The binder covered a largely helical surface of a DUF3231 family protein from Ectobacillus, where phenylalanines, leucines and small alanines lay among charged side chains.

Target sequence: MLPIETDYIDSKKYLSGSNPFSNPRPLNAIEISHLYMNIQTNYIGAKLATSFAQTSQTLRVQEYMLQGKELSNKHVKIFSSALVDNDTIVPGSPDVCITYSTTSIFSDKLMMFHMSFLGAAGIGNYETAAAASQRNDLVLSYERLSLEIAKYAKDDAYLMLQNNWLEQPPGTKDKDKLAKEKE

Starting design, a 73-residue minibinder that met this surface with two helices: GDDDSEEIRELIEEAVEIMQELFPLLVRMLIEIYKNTDDEADKKIVRDLIPLLFILFPQAFNGLLTIFERLSS

All structures and outcomes described here were computed, and none was measured. Every substitution was in the binder, and residues numbered above 100 belong to the target. Each trial was built on and compared with the working design, the best so far, which was initially the starting sequence.

Trial 1 combined E14->T, L26->N and A60->Q. E14 had touched L147 and formed a salt bridge with K151, L26 had rested on F113 and S116, and A60 had grazed I123, G124 and E127. The variant showed much poorer predicted binding. It could not be placed reliably on the target, perhaps partly because polar asparagine suited the F113 ring poorly.

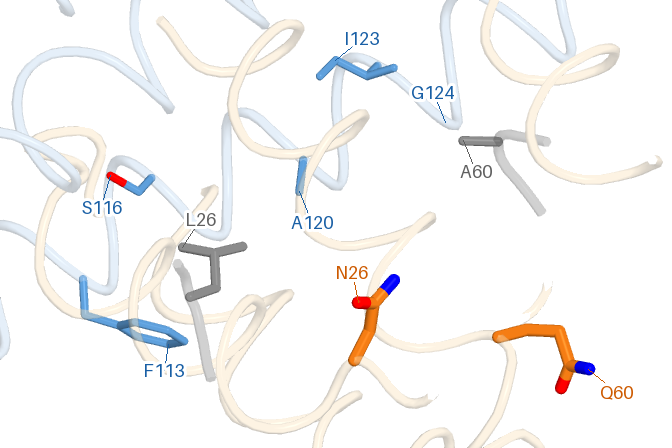
L26->N and A60->Q overlaid on the working design's pose, with old side chains in gray, new ones in orange and target residues, including F113, S116 and I123, in blue. Throughout, dashed lines are the polar contacts of just the one model drawn; the discussion ignores those that don't recur across predictions.

Trial 2 made E7->F, E21->W and R28->K. E7 had contacted L140 and paired with R144, E21 had paired with K154, and R28 had lain against L161. This binder was predicted to underperform the working design by far. Its pose was uncertain, but removing two salt bridges was a plausible cause.

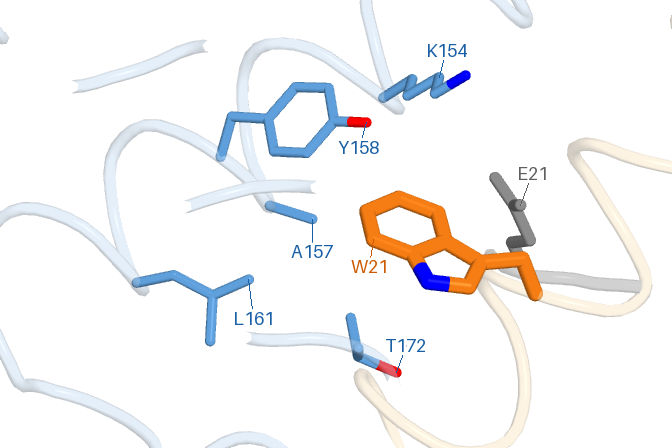
E21->W beside target K154, A157, Y158 and L161.

Trial 3 introduced L22->V, L25->W and M29->I. L22 had touched A153, L25 had met Y158 and L161, and M29 had reached F113, A157 and L161. The modelled effect was to weaken binding greatly. No dependable pose emerged. All three remained hydrophobic, suggesting a problem of shape or of the lower helix propensity of valine and isoleucine.

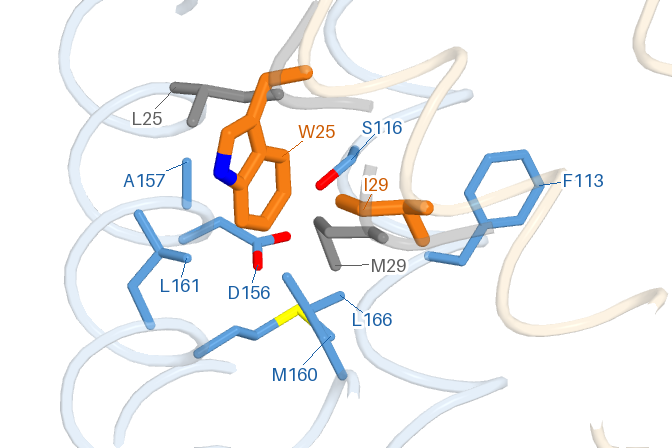
M29->I and L25->W with target F113, A157, M160 and L161.

Trial 4 tested E7->D, I8->Y and R70->K. E7 had engaged L140 and R144, I8 had sat on V139 and L140, and R70 had hydrogen-bonded to the backbone of A131 and S133. The variant showed far weaker computed binding. Its placement was unresolved, though the shorter aspartate and the loss of arginine's guanidinium group may have disrupted polar contacts despite conserving charge.

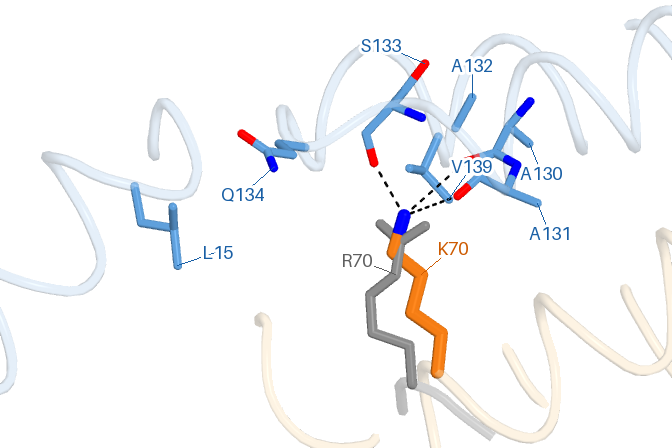
R70->K near target A130, A131 and S133.

Trial 5 paired I18->F with R70->S. I18 had nestled against A150, K151 and K154, while R70 had bonded to the target backbone. The resulting binder was expected to fall far behind the working design. No reliable complex was obtained. Phenylalanine may have crowded the space over A150, and serine was probably too short to replace arginine.

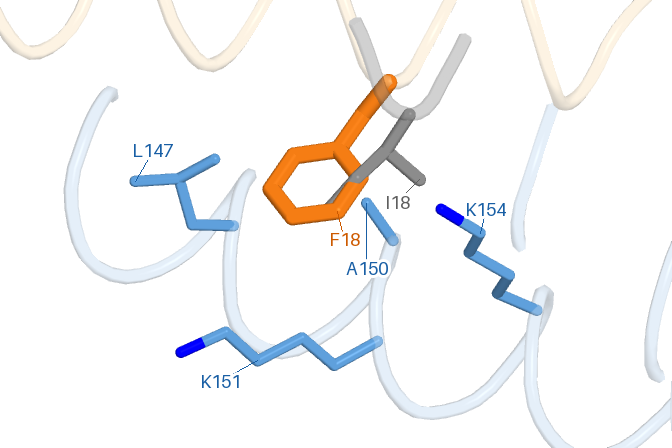
I18->F among target L147, A150, K151 and K154.

Trial 6 comprised I33->A, L52->I and L53->M. I33 had touched K109, L110 and F113, and both leucines, in the second helix, had leaned on F117. The substitutions left predicted binding about as it was and were not kept. A33 retained only F113, I52 stayed on F117, and M53 met A120 instead. This region apparently tolerated some variation among nonpolar side chains.

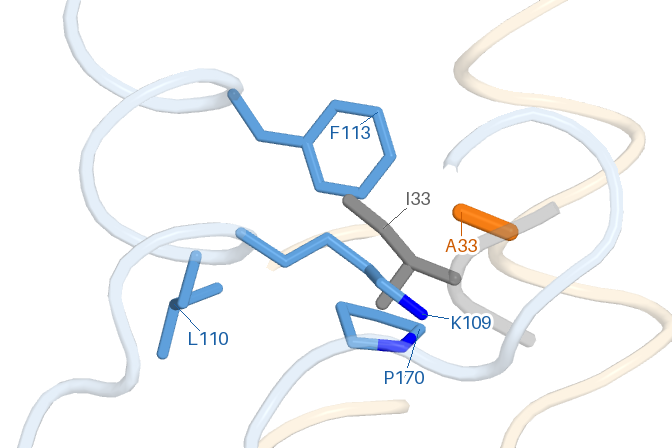
I33->A beside target K109, L110 and F113.

Trial 7 made L11->V, A60->Y and R70->V. L11 had lain along E143 and R144, A60 had sat lightly by I123, G124 and E127, and R70 had bonded to A131 and S133. The variant showed much poorer modelled binding. Its position was uncertain, but a valine side chain cannot donate hydrogen bonds, and tyrosine may have lacked room.

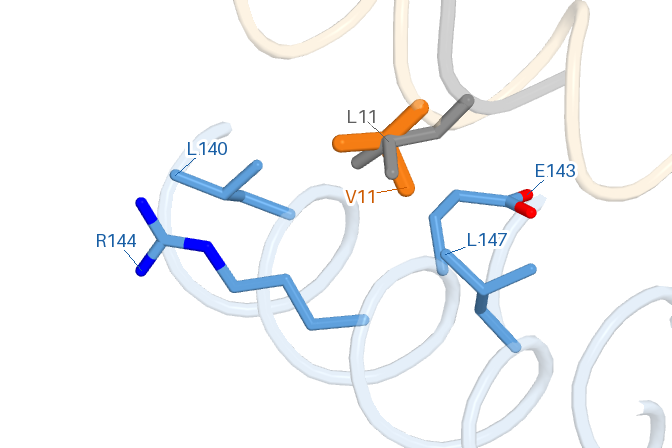
L11->V with target L140, E143, R144 and L147.

Trial 8 combined L25->H, R28->K and L56->M. L25 had contacted Y158 and, like R28, L161, while L56 had covered F117 and A121. This binder was predicted to underperform the working design badly. No trustworthy pose was available to explain why, although placing polar histidine against Y158 and L161 was one candidate.

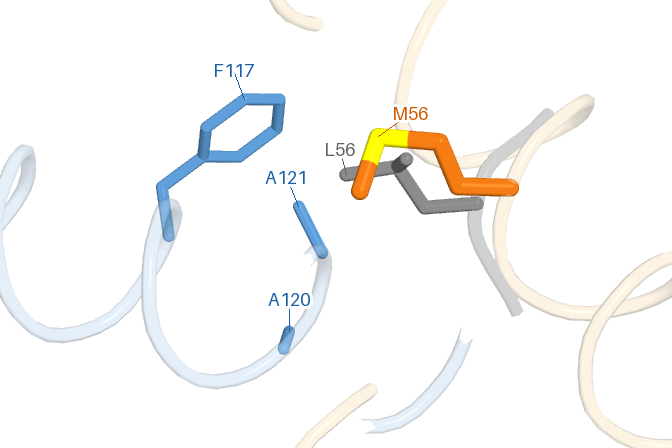
L56->M near target F117, A120 and A121.

Trial 9 introduced E21->K, L26->K and N36->F. E21 had paired with K154, L26 had touched F113 and S116, and N36 had made no consistent contact. The computed effect was a large weakening of binding. The binding mode was unresolved. K21 might have repelled K154, and K26 would have brought a charge into a mostly nonpolar patch.

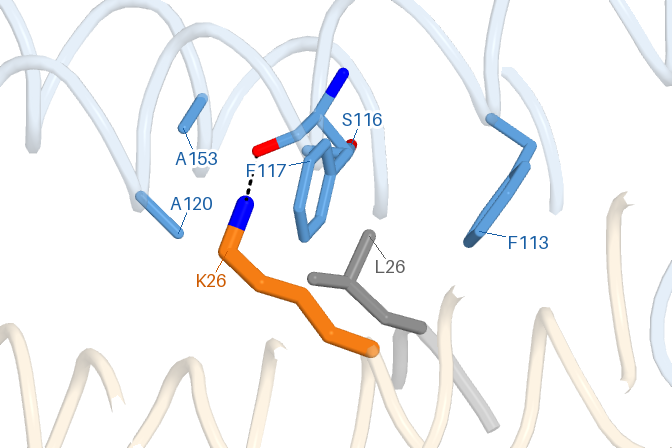
L26->K among target F113, S116, F117 and A120.

Trial 10 tested M19->K, L30->D and R70->T. M19 had rested on I123 and L30 on F113, and R70 had supplied its hydrogen bonds to the target backbone. The variant showed poorer predicted binding, so the starting sequence remained the working design. The new contacts could not be assigned, but charging two hydrophobic positions and shortening R70 could each have contributed.

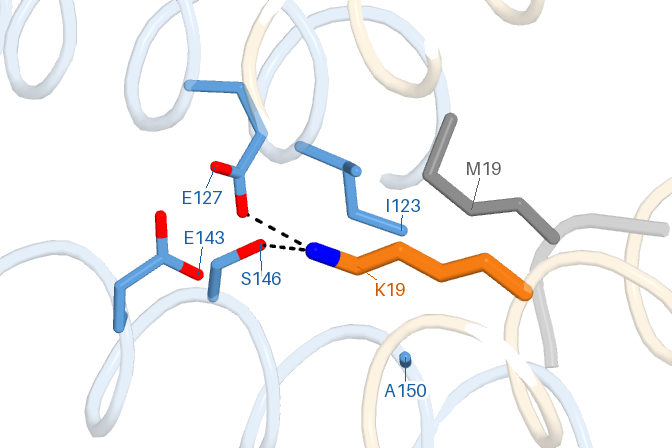
M19->K with target I123, E127, E143 and S146.

Trial 11 made D4->Q, A15->L and I67->T. D4 had only brushed L140, as A15 had L147, while I67 had rested on A130 and A131. This binder was predicted to outbind the working design by a wide margin and replaced it. Q4 met N136, L15 reached S146 and L147, and T67 made only glancing contacts. Elsewhere, Q59 gained a hydrogen bond to T128 and R70 one to the A130 backbone, while R28 eased off L161 and D42 off L110. Leucine plausibly filled space that alanine had left empty, though its contribution was not isolated.

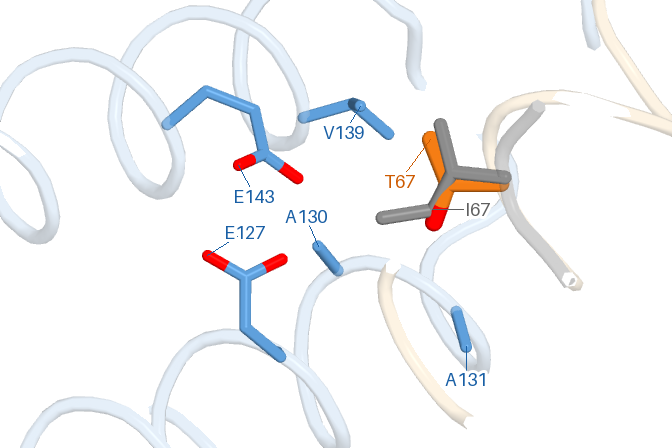
I67->T beside target A130, A131, V139 and E143.

Trial 12 paired L49->F with L56->D. L49 had touched F113 and F117, and L56 had touched F117 and A121. Together the substitutions strengthened modelled binding, and both were carried forward. F49 added H114 to the leucine's partners, whereas D56 had no stable contact. E21 gained a hydrogen bond to Y158, and Q59 lost its bond to T128. A ring set among three aromatic side chains may have outweighed the packing lost at position 56.

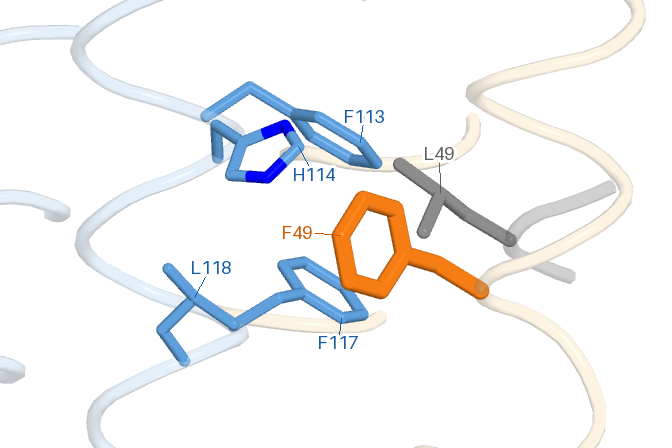
L49->F among target F113, H114 and F117.

Trial 13 combined L26->R, R28->E and T67->D. L26 had lain on S116 and F117, R28 had grazed L161, and T67 had skimmed A130, A131, V139 and E143. The variant showed far poorer computed binding. It had no credible pose. Burying arginine beside F117 would probably have been costly, and aspartate may have repelled E143.

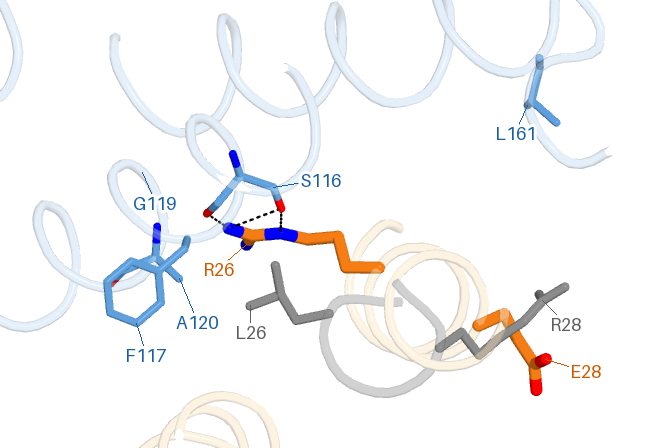
L26->R and R28->E with target S116, F117, A120 and L161.

Trial 14 introduced L26->M, D56->I and Q59->K. L26 had contacted S116 and F117, while the other two had lacked steady partners. The binder with these substitutions was expected to outbind the working design and took its place. M26 spanned F113, S116 and F117, I56 covered F117, A120 and A121, and K59 touched G124 and hydrogen-bonded to N125. Nearby contacts shifted, with E32 gaining M160 and L30 losing F117. Fuller coverage of this target helix was a likely reason, and any of the three could have contributed.

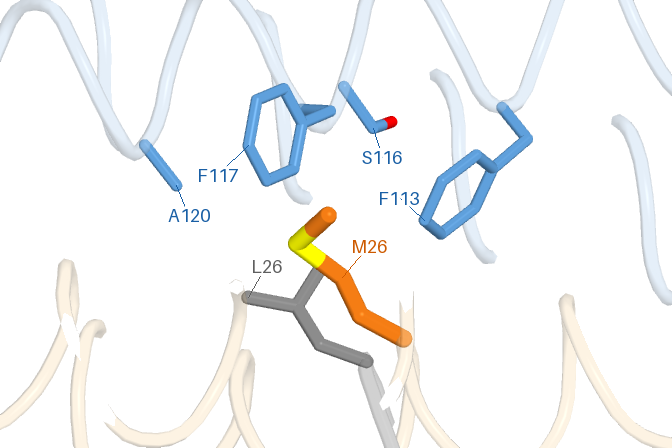
L26->M beside target F113, S116, F117 and A120.

Trial 15 tested I12->S and M29->L. I12 had leaned on E143, and M29 had bridged F113, S116, A157, M160 and L161. The predicted effect was to weaken binding sharply. S12 hydrogen-bonded to E143, while L29 kept A157, M160 and L161 but lost F113 and S116. I33 also lost F113. Leucine seemingly lacked methionine's reach, although the smaller, polar serine may have shared responsibility.

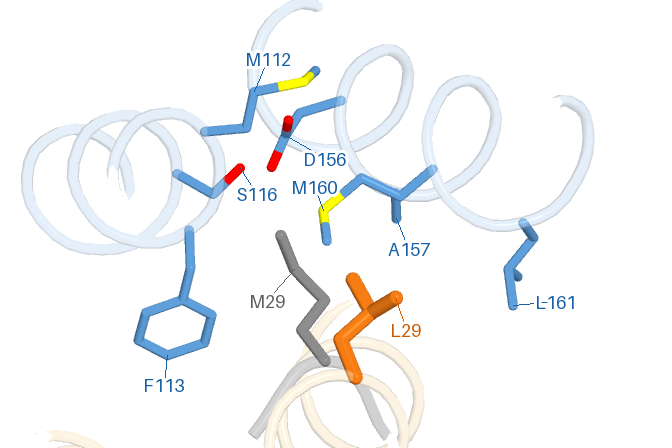
M29->L among target F113, S116, A157, M160 and L161.

Trial 16 made I8->A and E14->Q. I8 had touched V139 and L140, and E14 had met L147 and paired with K151. The variant showed essentially unchanged predicted binding and was not adopted. A8 kept L140, which Q4 now also touched, and Q14 kept L147 without the salt bridge. That bridge and the contact between I8 and V139 therefore appeared dispensable here.

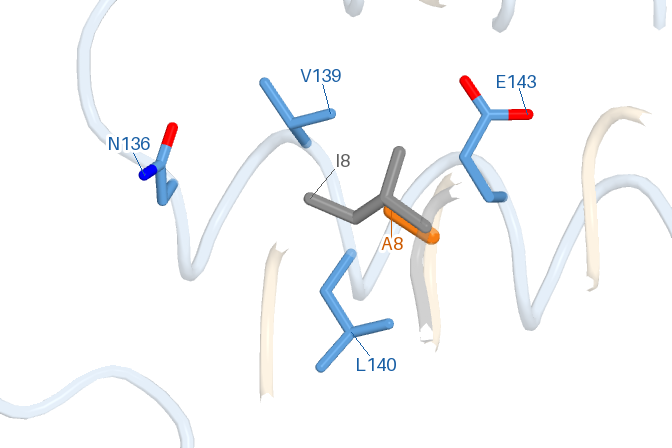
I8->A near target N136, V139 and L140.

Trial 17 combined L11->K, L52->K and L53->A. L11 had lain against E143 and R144, and the other two leucines against F117. This binder was computed to fall well short of the working design. Both lysines kept those neighbours, but A53 scarcely reached F117, M19 lost I123, and E21 lost its bond to Y158. Positive charges beside R144 and F117, along with thinner packing, may have made similar contacts less favorable.

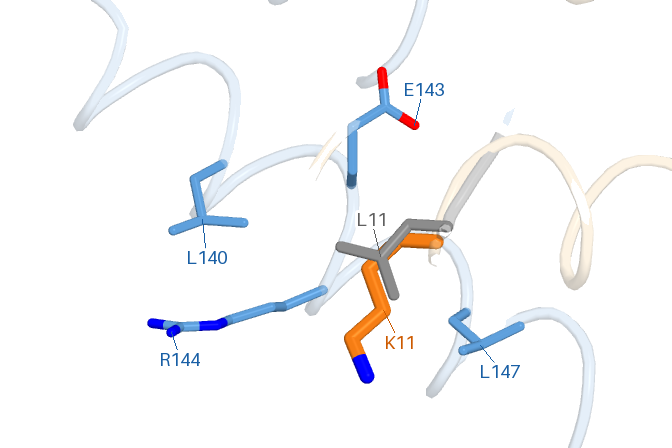
L11->K with target L140, E143, R144 and L147.

Trial 18 introduced I8->K, E14->M and M26->F. I8 had contacted V139 and L140, E14 had engaged L147 and K151, and M26 had spanned F113, S116 and F117. The substitutions greatly weakened modelled binding. No reliable pose resulted. A rigid ring may not have fitted where methionine did, and lysine may have suited V139 and L140 poorly.

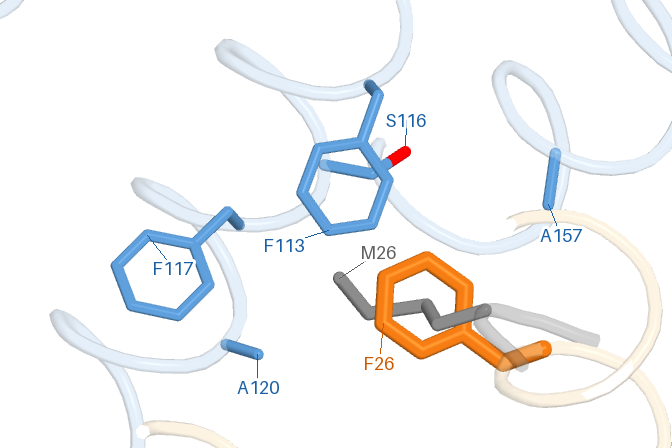
M26->F overlaid on the working design's pose, near target F113, S116, F117 and A157.

The best design overall came from trial 14 and was predicted to bind far better than the start. Its net substitutions were D4->Q, A15->L, L26->M, L49->F, L56->I, Q59->K and I67->T.

Final sequence: GDDQSEEIRELIEELVEIMQELFPLMVRMLIEIYKNTDDEADKKIVRDFIPLLFIIFPKAFNGLLTTFERLSS

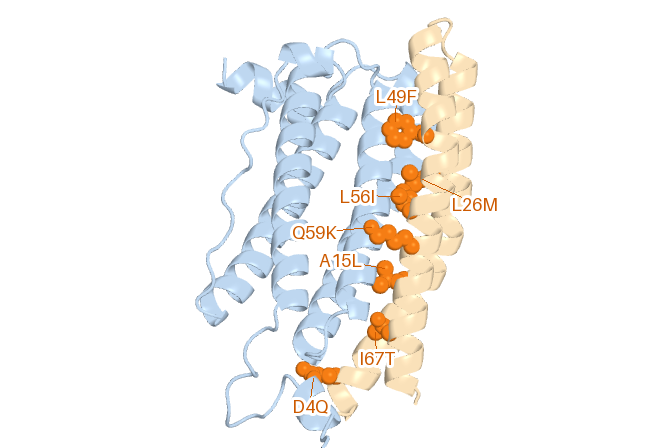
The whole final complex, with the target in pale blue, the binder in pale orange and side chains that differ from the start as orange spheres.

The predictions favored a continuous, closely fitted hydrophobic face, although substitutions were always grouped and single-position preferences remained inferences. Around target F113 and F117, they favored flexible methionines at binder positions 26 and 29, an aromatic ring at 49, and nonpolar side chains at 30, 52, 53 and probably 56, where aspartate was nonetheless tolerated. Along the target helix from E143 to Y158, they favored aliphatic residues at 11, 15, 18, 22 and 25, with M19 reaching across to I123. Polar contacts bordered this face: E7 with R144, E21 with K154 and Y158, K59 with N125, and R70 with the backbone of A131 and S133. Positions 8 and 33 accepted alanine, and 14 accepted glutamine. The predictions argued against charge at 11, 19, 26, 30 or 52, aromatic bulk at 18, 25, 26 or 60, branched replacements for M29, and giving up E21 or R70.